User: The target is a glutathione transferase from rosids.

Target sequence: MGERGDVALVHACEEKLEKVFDVYEERLSKSSYLAGEAFTLADLSHLPGIRYLIDEVKLGHLVTERKNVNAWWKDISNRPAWKKLMSLASDY

Starting binder: DLFMNIMLIVFSNPEYRDLLREALKSPPDSKPMKKLEKVIVKNAPSKKIKKKAKKLFKNPKLAMALVEFLGEALEAMEQ

Predicted structure:
């Protein structure tokens, strides 16, 4: 993206993401997955975006600081198809 | 993100989801896999994404892993 607006945009996005993850933390304190007790597309669709957040944007602390979000991320990111894709993509 | 764009493209159209089902049953260098690549490249929002998609499909193991992941997403969508 552009250079000169990136700091302000990153700060604003980070604040919004903190609020989103706080909502997720509350939801995940009461259910195993975002839409209830079963893994669904609601959870699976977060895999590419959260990976990008952690690996590329370097905002992984938003996940690791939240006990239930962190546990949920570990669970969904441990799925074999995703792990295989990420392993092969790292050499890409 | 390449993978987010690929998910959006494939799941936007029932015909593309059917093509995904065919690719799941097919070898990496097969007609369904080549057609899936064409659809993704055709609908990619930028030259950068088109280039990355083409490079991905040149790697048979990676292309197959992508299709398998998308297949899991397709199954999850049916719930």
């Amino acid at each position: 993206m552009g250079e000169r607006g990136d700091v302000a945009l990153v700060h604003a996005c980070e604040e919004k993401l903190e609020k989103v993850f706080d909502v997720y933390e509350e939801r995940l304190s009461k259910s195993s997955y975002l839409a209830g007790e079963a893994f669904t597309l609601a959870d699976l669709s977060h895999l590419p975006g959260i990976r990008y957040l952690i690996d590329e944007v370097k905002l992984g602390h938003l996940v690791t600081e939240r006990k239930n979000v962190n546990a949920w991320w570990k669970d969904i990111s441990n799925r074999p198809a995703w792990k295989k894709l990420m392993s092969l993509a790292s050499d890409y | 993100d390449l993978f987010m764009n690929i998910m959006l493209i494939v799941f936007s159209n029932p015909e593309y989801r059917d093509l995904l089902r065919e690719a799941l049953k097919s070898p990496p260098d097969s007609k369904p896999m080549k057609k899936l690549e064409k659809v993704i490249v055709k609908n990619a929002p930028s030259k950068k994404i088109k280039k990355k998609a083409k490079k991905l499909f040149k790697n048979p193991k990676l292309a197959m892993a992508l299709v398998e992941f998308l297949g899991e997403a397709l199954e999850a969508m049916e719930q």

All structures and binding effects here are model predictions, and experiments might show otherwise.

What does the binder mutation Asp1→Pro do in the first trial?

Reply: It is predicted to stabilize the complex. Asp1, in the binder's opening loop, only grazes the target's Pro48, Arg51 and Tyr52, whereas proline packs against Tyr52. Its nonpolar ring probably suits that aromatic surface better than a carboxylate does. This design becomes the parent.

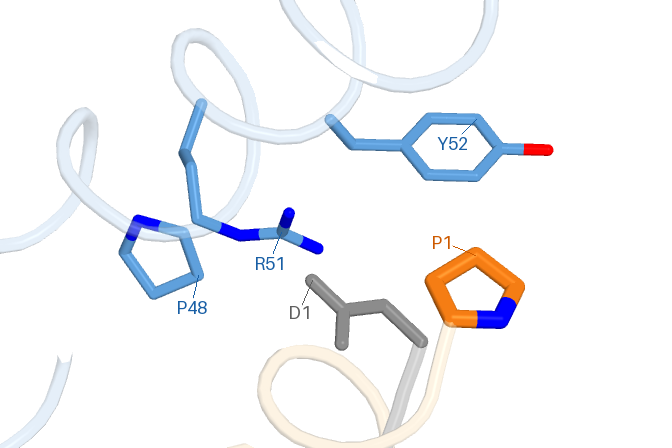
Asp1→Pro near the target's Pro48, Arg51 and Tyr52, with the old side chain gray, the new one orange and target residues blue. The close-ups each come from a single predicted structure, whose polar contacts are dashed; some don't hold up in repeat predictions, and the text doesn't count them.

User: What about Gln79→Trp, at the other end of the binder?

Reply: This is computed to be unfavorable, so the parent stays. Glutamine brushes the target's Phe39 and Thr40, while tryptophan finds no lasting contact. A large hydrophobic group seems to offer little without a surface to rest on.

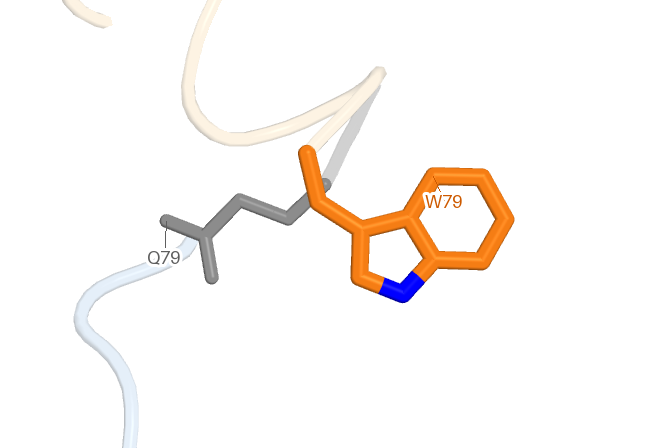
Gln79→Trp, with the old binder laid onto the new pose and no target residue close enough to draw.

User: How does Phe3→Leu + Leu56→His fare?

Reply: The pair is predicted to destabilize the complex and is dropped. In helix 1, Phe3 lies against the target's Leu85, Met86 and Ala89; leucine instead meets Pro48, Trp82 and Tyr92. In helix 4, His56 still packs on the target's Tyr92 but hydrogen-bonds to Asp91, replacing a backbone bond to Tyr92. The binder's Lys52, Lys55 and Leu62 all lose Tyr92, though Leu2 gains it. Either mutation could be responsible.

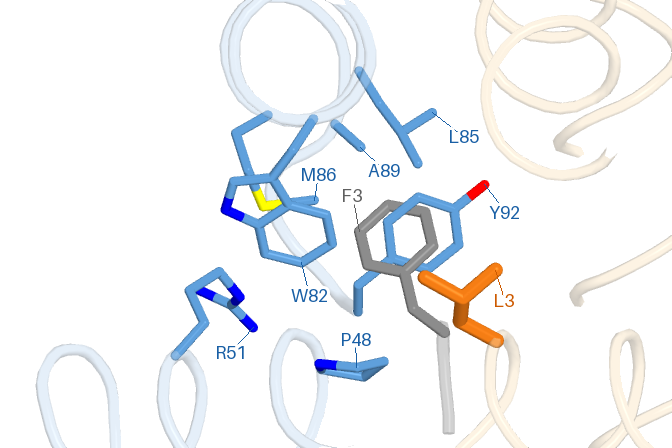
Phe3→Leu among the target's Pro48, Trp82, Leu85, Met86, Ala89 and Tyr92.

User: And Lys52→Arg?

Reply: Predicted stability is essentially unchanged, and the parent is kept. Arginine preserves this helix 4 position's positive charge and backbone hydrogen bond to the target's Tyr92. It also packs on that tyrosine, with no evident benefit.

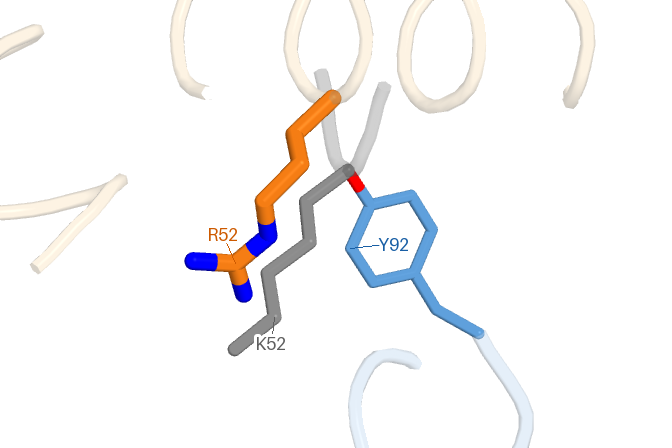
Lys52→Arg beside the target's Tyr92.

User: What happens with Leu62→Tyr?

Reply: The mutation is computed to be unfavorable and is not kept. Leu62, in helix 5, nestles against the target's Leu88, Ala89 and Tyr92. Tyrosine also reaches Leu85, but the binder's Phe3 loses the target's Ala89, Met4 loses Gly49, and Lys52 loses its bond to Tyr92. The larger ring may displace its neighbors.

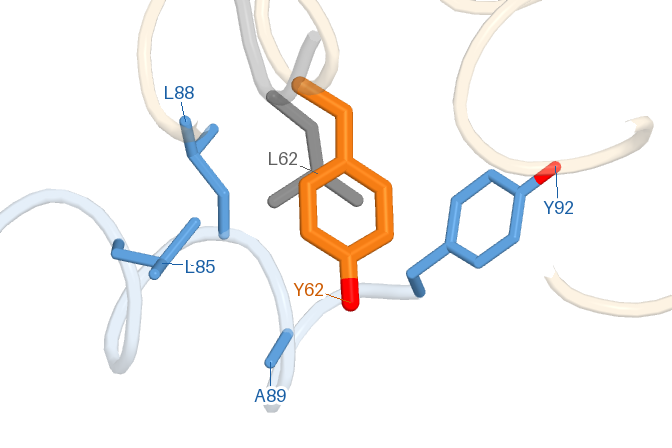
Leu62→Tyr with the target's Leu85, Leu88, Ala89 and Tyr92.

User: What does Leu56→Phe do?

Reply: It is predicted to destabilize the complex, leaving the parent in place. Phenylalanine still packs on the target's Tyr92 but loses leucine's backbone hydrogen bond to it. The binder's Phe3 and Lys61 also part from the target's Ala89 and Leu88, respectively, suggesting that the ring shifts the fit.

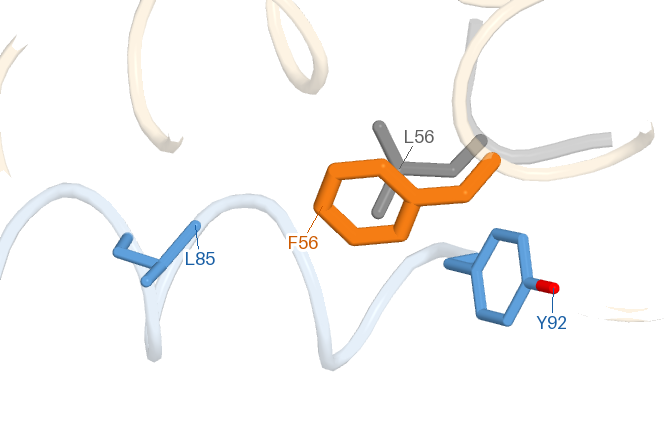
Leu56→Phe near the target's Leu85 and Tyr92.

User: How about Leu62→Asn?

Reply: This is computed to be strongly unfavorable and is discarded. Asparagine touches the target's Leu88 and hydrogen-bonds to Tyr92, but gives up packing on Ala89 and Tyr92. The binder's Met4, Lys52 and Lys61 lose contacts too. A polar amide is probably a poor substitute for leucine on this hydrophobic patch.

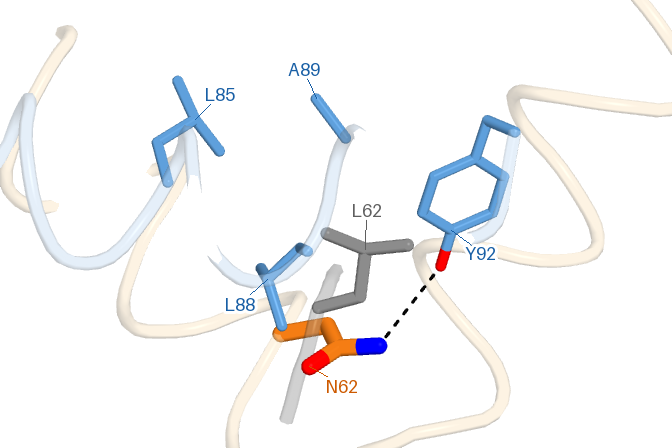
Leu62→Asn with the target's Leu85, Leu88, Ala89 and Tyr92.

User: What is the result of Leu66→Tyr?

Reply: Tyrosine is predicted to destabilize the complex greatly, so the parent stands. Leu66, in helix 5, rests on the target's Leu85. The variant cannot be placed reliably on the target, so its contacts are unknown, but there may be too little room for a bulky, hydroxyl-bearing ring.

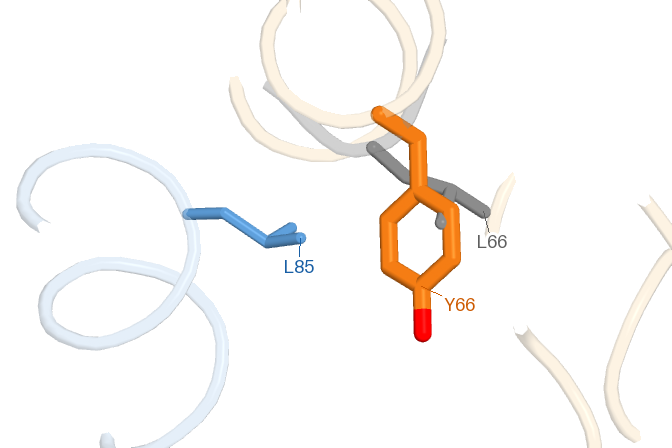
Leu66→Tyr near the target's Leu85.

User: And Glu68→Leu + Phe69→Leu?

Reply: Together they are computed to be highly unfavorable, and neither is kept. In the parent's helix 5, Glu68 forms a salt bridge with the target's Lys84, while Phe69 sits among Leu44, Leu47, Trp82 and Leu85. The pair removes both a charge and a broad aromatic surface, and no dependable binding arrangement emerges. Their separate costs are unknown.

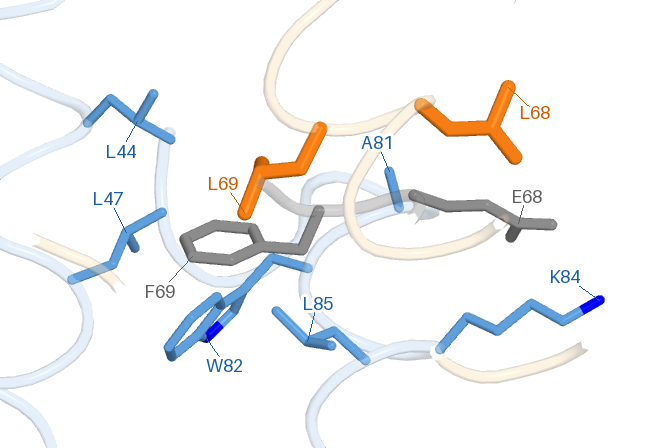
Glu68→Leu + Phe69→Leu with the target's Leu44, Leu47, Trp82, Lys84 and Leu85.

User: What comes of Met4→Gln + Leu56→Tyr?

Reply: The combination is predicted to destabilize the complex and is set aside. Met4, in helix 1, packs on the target's Pro48 and Gly49, which glutamine only skims. Tyr56 leaves the target's Tyr92 for Ala89, and the binder's Pro1, Phe3 and Lys52 each lose a contact. The result resembles that of Leu56→Phe, though glutamine may contribute.

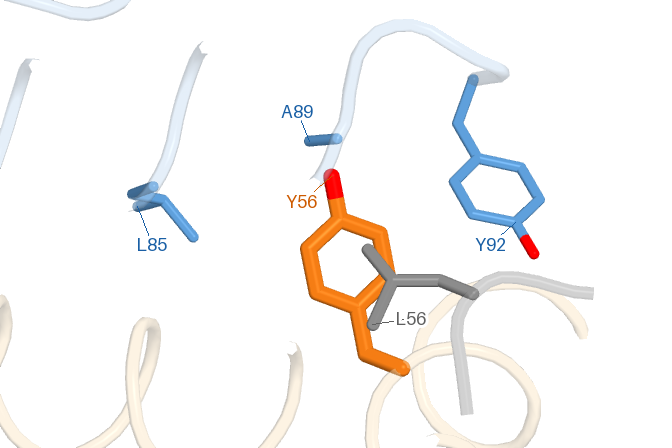
Leu56→Tyr near the target's Leu85, Ala89 and Tyr92.

User: What does Lys52→Arg + Ala76→Leu give?

Reply: This pair is predicted to stabilize the complex greatly. Ala76, in helix 5, touches only the target's Leu41; leucine spans Phe39, Thr40, Leu41 and Leu44. Arg52 loses the backbone bond and only grazes the target's Glu56 and Tyr92. Since Lys52→Arg alone was neutral, the gain probably comes from leucine covering a largely hydrophobic patch beyond alanine's reach. Both mutations enter the new parent.

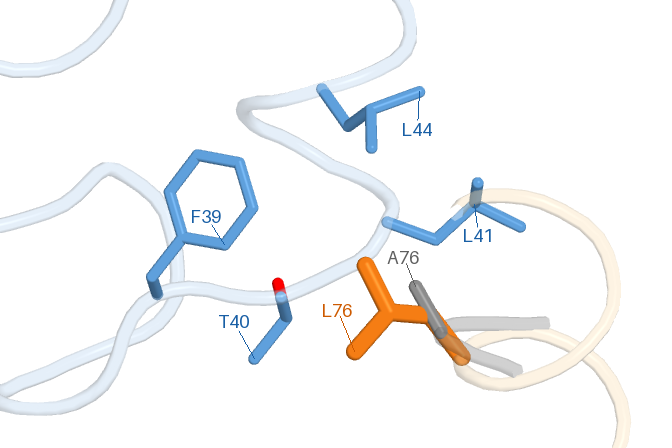
Ala76→Leu with the target's Phe39, Thr40, Leu41 and Leu44.

User: How does Met4→Ser + Met77→Leu compare with that parent?

Reply: It is computed to be about neutral and is not adopted. Serine retains only a light touch on the target's Pro48 and Gly49. In helix 5, Leu77 packs on the target's Leu41 as methionine did, a like-for-like hydrophobic exchange, although the binder's Ala73 loses the target's Leu44.

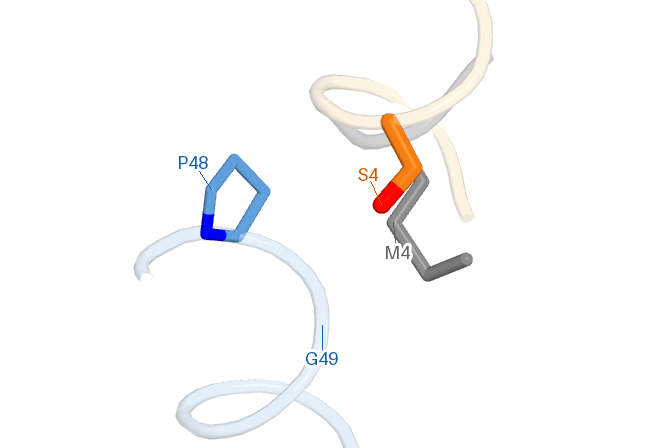
Met4→Ser near the target's Pro48 and Gly49.

User: And Met4→Ser alone?

Reply: Again, predicted stability hardly moves, and the parent remains. Methionine's packing on the target's Pro48 and Gly49 largely disappears, so it seems to contribute little.

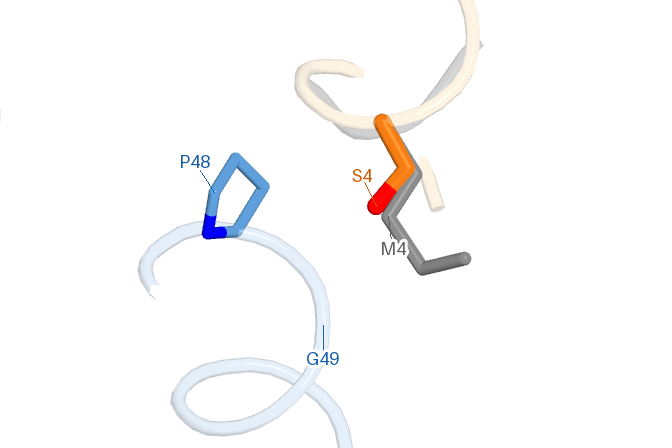
Met4→Ser beside the target's Pro48 and Gly49.

User: What about Ala73→Glu + Leu76→Phe?

Reply: These are computed to be unfavorable together and are dropped. Phe76 touches the same target residues as leucine, while Glu73 adds the target's Leu41 to alanine's contact with Leu44. The binder's Glu72 loses the target's Leu44, and Pro48 is contacted by the binder's Met7 instead of Phe3. A charge beside leucines or crowding by the ring could explain the result.

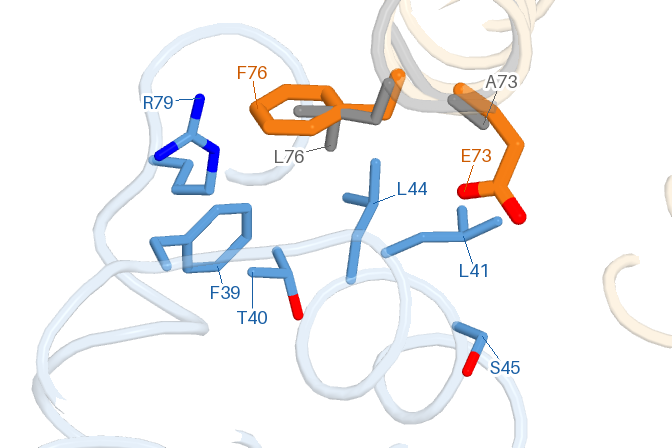
Ala73→Glu + Leu76→Phe with the target's Phe39, Thr40, Leu41, Leu44 and Arg79.

User: What does Pro1→Asp do now?

Reply: The reversal is predicted to destabilize the complex, so proline stays. Aspartate keeps the packing on the target's Tyr52 and gains a salt bridge with Arg51, but the binder's Met4 loses the target's Pro48 and Gly49. Since Met4→Ser was tolerated, that loss is an incomplete explanation. Proline's rigidity may help seat the start of helix 1.

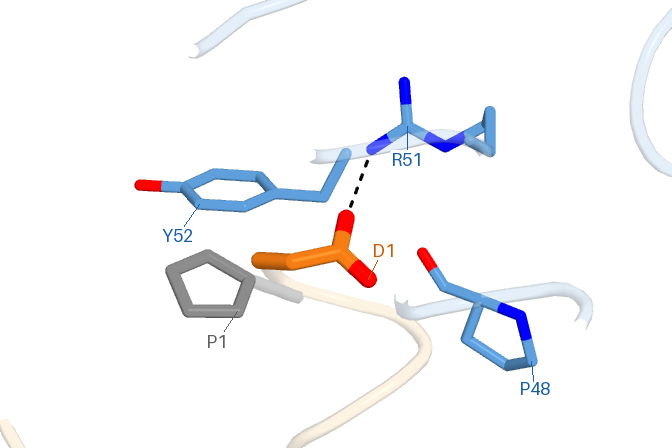
Pro1→Asp near the target's Pro48, Arg51 and Tyr52.

User: How does Arg52→Phe + Leu56→Phe turn out?

Reply: It is computed to be strongly unfavorable and is not carried forward. Both original residues lightly touch the target's Tyr92. Phe52 has no stable target contact, while Phe56 moves onto the target's Leu85 and Ala89, and the binder's Phe3 loses Ala89. The rings at binder positions 3 and 56 may compete for space, but Phe52 could also be costly.

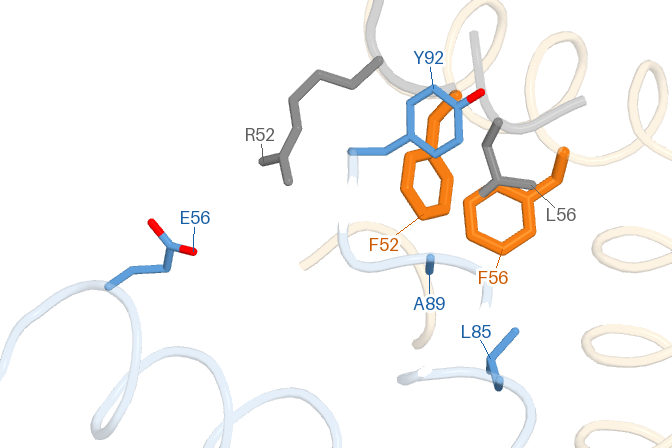
Arg52→Phe + Leu56→Phe with the target's Glu56, Leu85, Ala89 and Tyr92.

User: What happens with Asn5→Pro?

Reply: The predicted effect is negligible, and the parent is unchanged. Neither residue holds a target contact. The binder's Phe3 and Met4 lose the target's Ala89 and Gly49, respectively, so those losses alone need not be harmful. Proline often disrupts helices but may be tolerated this early in helix 1.

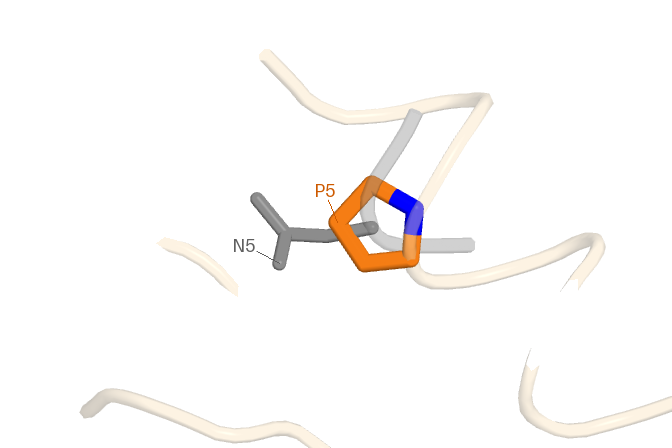
Asn5→Pro, with no target residue close enough to draw.

User: And Glu72→Asp?

Reply: This is computed to be roughly neutral and is not retained. Glu72, in helix 5, packs on the target's Leu44 and forms a salt bridge with Arg79. The shorter aspartate only brushes Leu44 and Ala81, so the bridge appears dispensable.

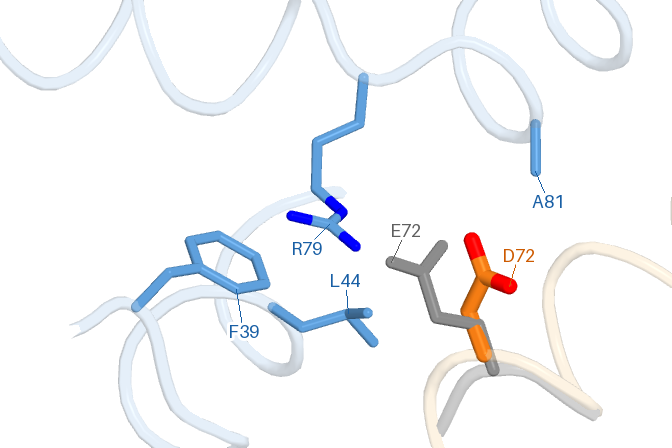
Glu72→Asp near the target's Phe39, Leu44, Arg79 and Ala81.

User: What does Leu62→Asp do?

Reply: It is predicted to destabilize the complex severely and is discarded. Aspartate still touches the target's Leu88 and Tyr92 and hydrogen-bonds to the latter, but loses Ala89. As with asparagine, a hydrogen bond apparently cannot repay the cost of putting a polar group on this hydrophobic surface.

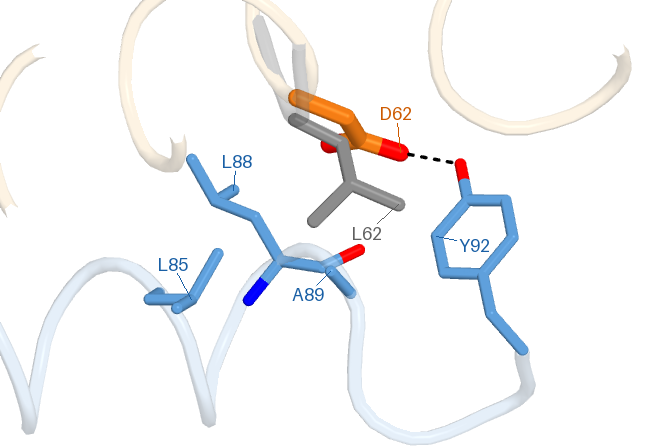
Leu62→Asp with the target's Leu85, Leu88, Ala89 and Tyr92.

User: Which design is best overall?

Reply: The one carrying Asp1→Pro + Lys52→Arg + Ala76→Leu, which is computed to be far more favorable than the start and has a confidently predicted interface.

Final sequence: PLFMNIMLIVFSNPEYRDLLREALKSPPDSKPMKKLEKVIVKNAPSKKIKKRAKKLFKNPKLAMALVEFLGEALELMEQ

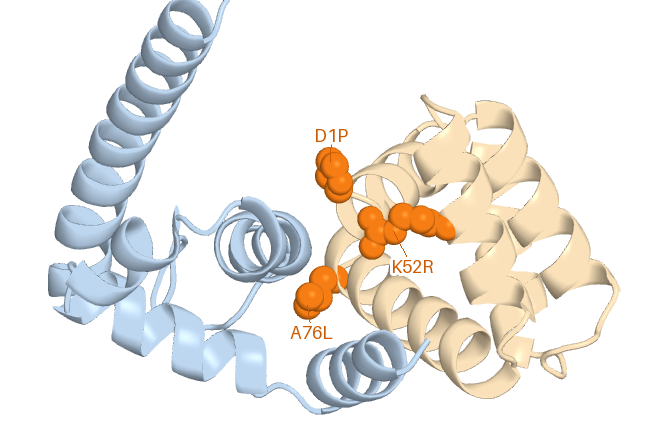
The final complex, with the target pale blue, the binder pale orange and side chains that differ from the start as orange spheres.

User: What does this target want from a binder?

Reply: The predictions favor well-fitted hydrophobic side chains, mostly along binder helix 5. Leu76 covers the target's Phe39, Thr40, Leu41 and Leu44; Leu62 meets Leu88, Ala89 and Tyr92; and Leu66 rests on Leu85. They also favor proline at binder position 1, against the target's Tyr52, and leucine at 56.

The binder's aromatic Phe3 and Phe69, its small Ala73, and Glu68 paired with the target's Lys84 seem worth keeping, though they were changed only in pairs. Binder positions 4, 5, 52, 72 and 77 tolerate at least some substitution.

The predictions disfavor polar or charged residues at binder position 62, aromatic rings at 56, 62 and 66, and tryptophan at 79. Extra bulk appears to help where it reaches uncovered hydrophobic surface, while a new hydrogen bond or salt bridge does not guarantee a gain.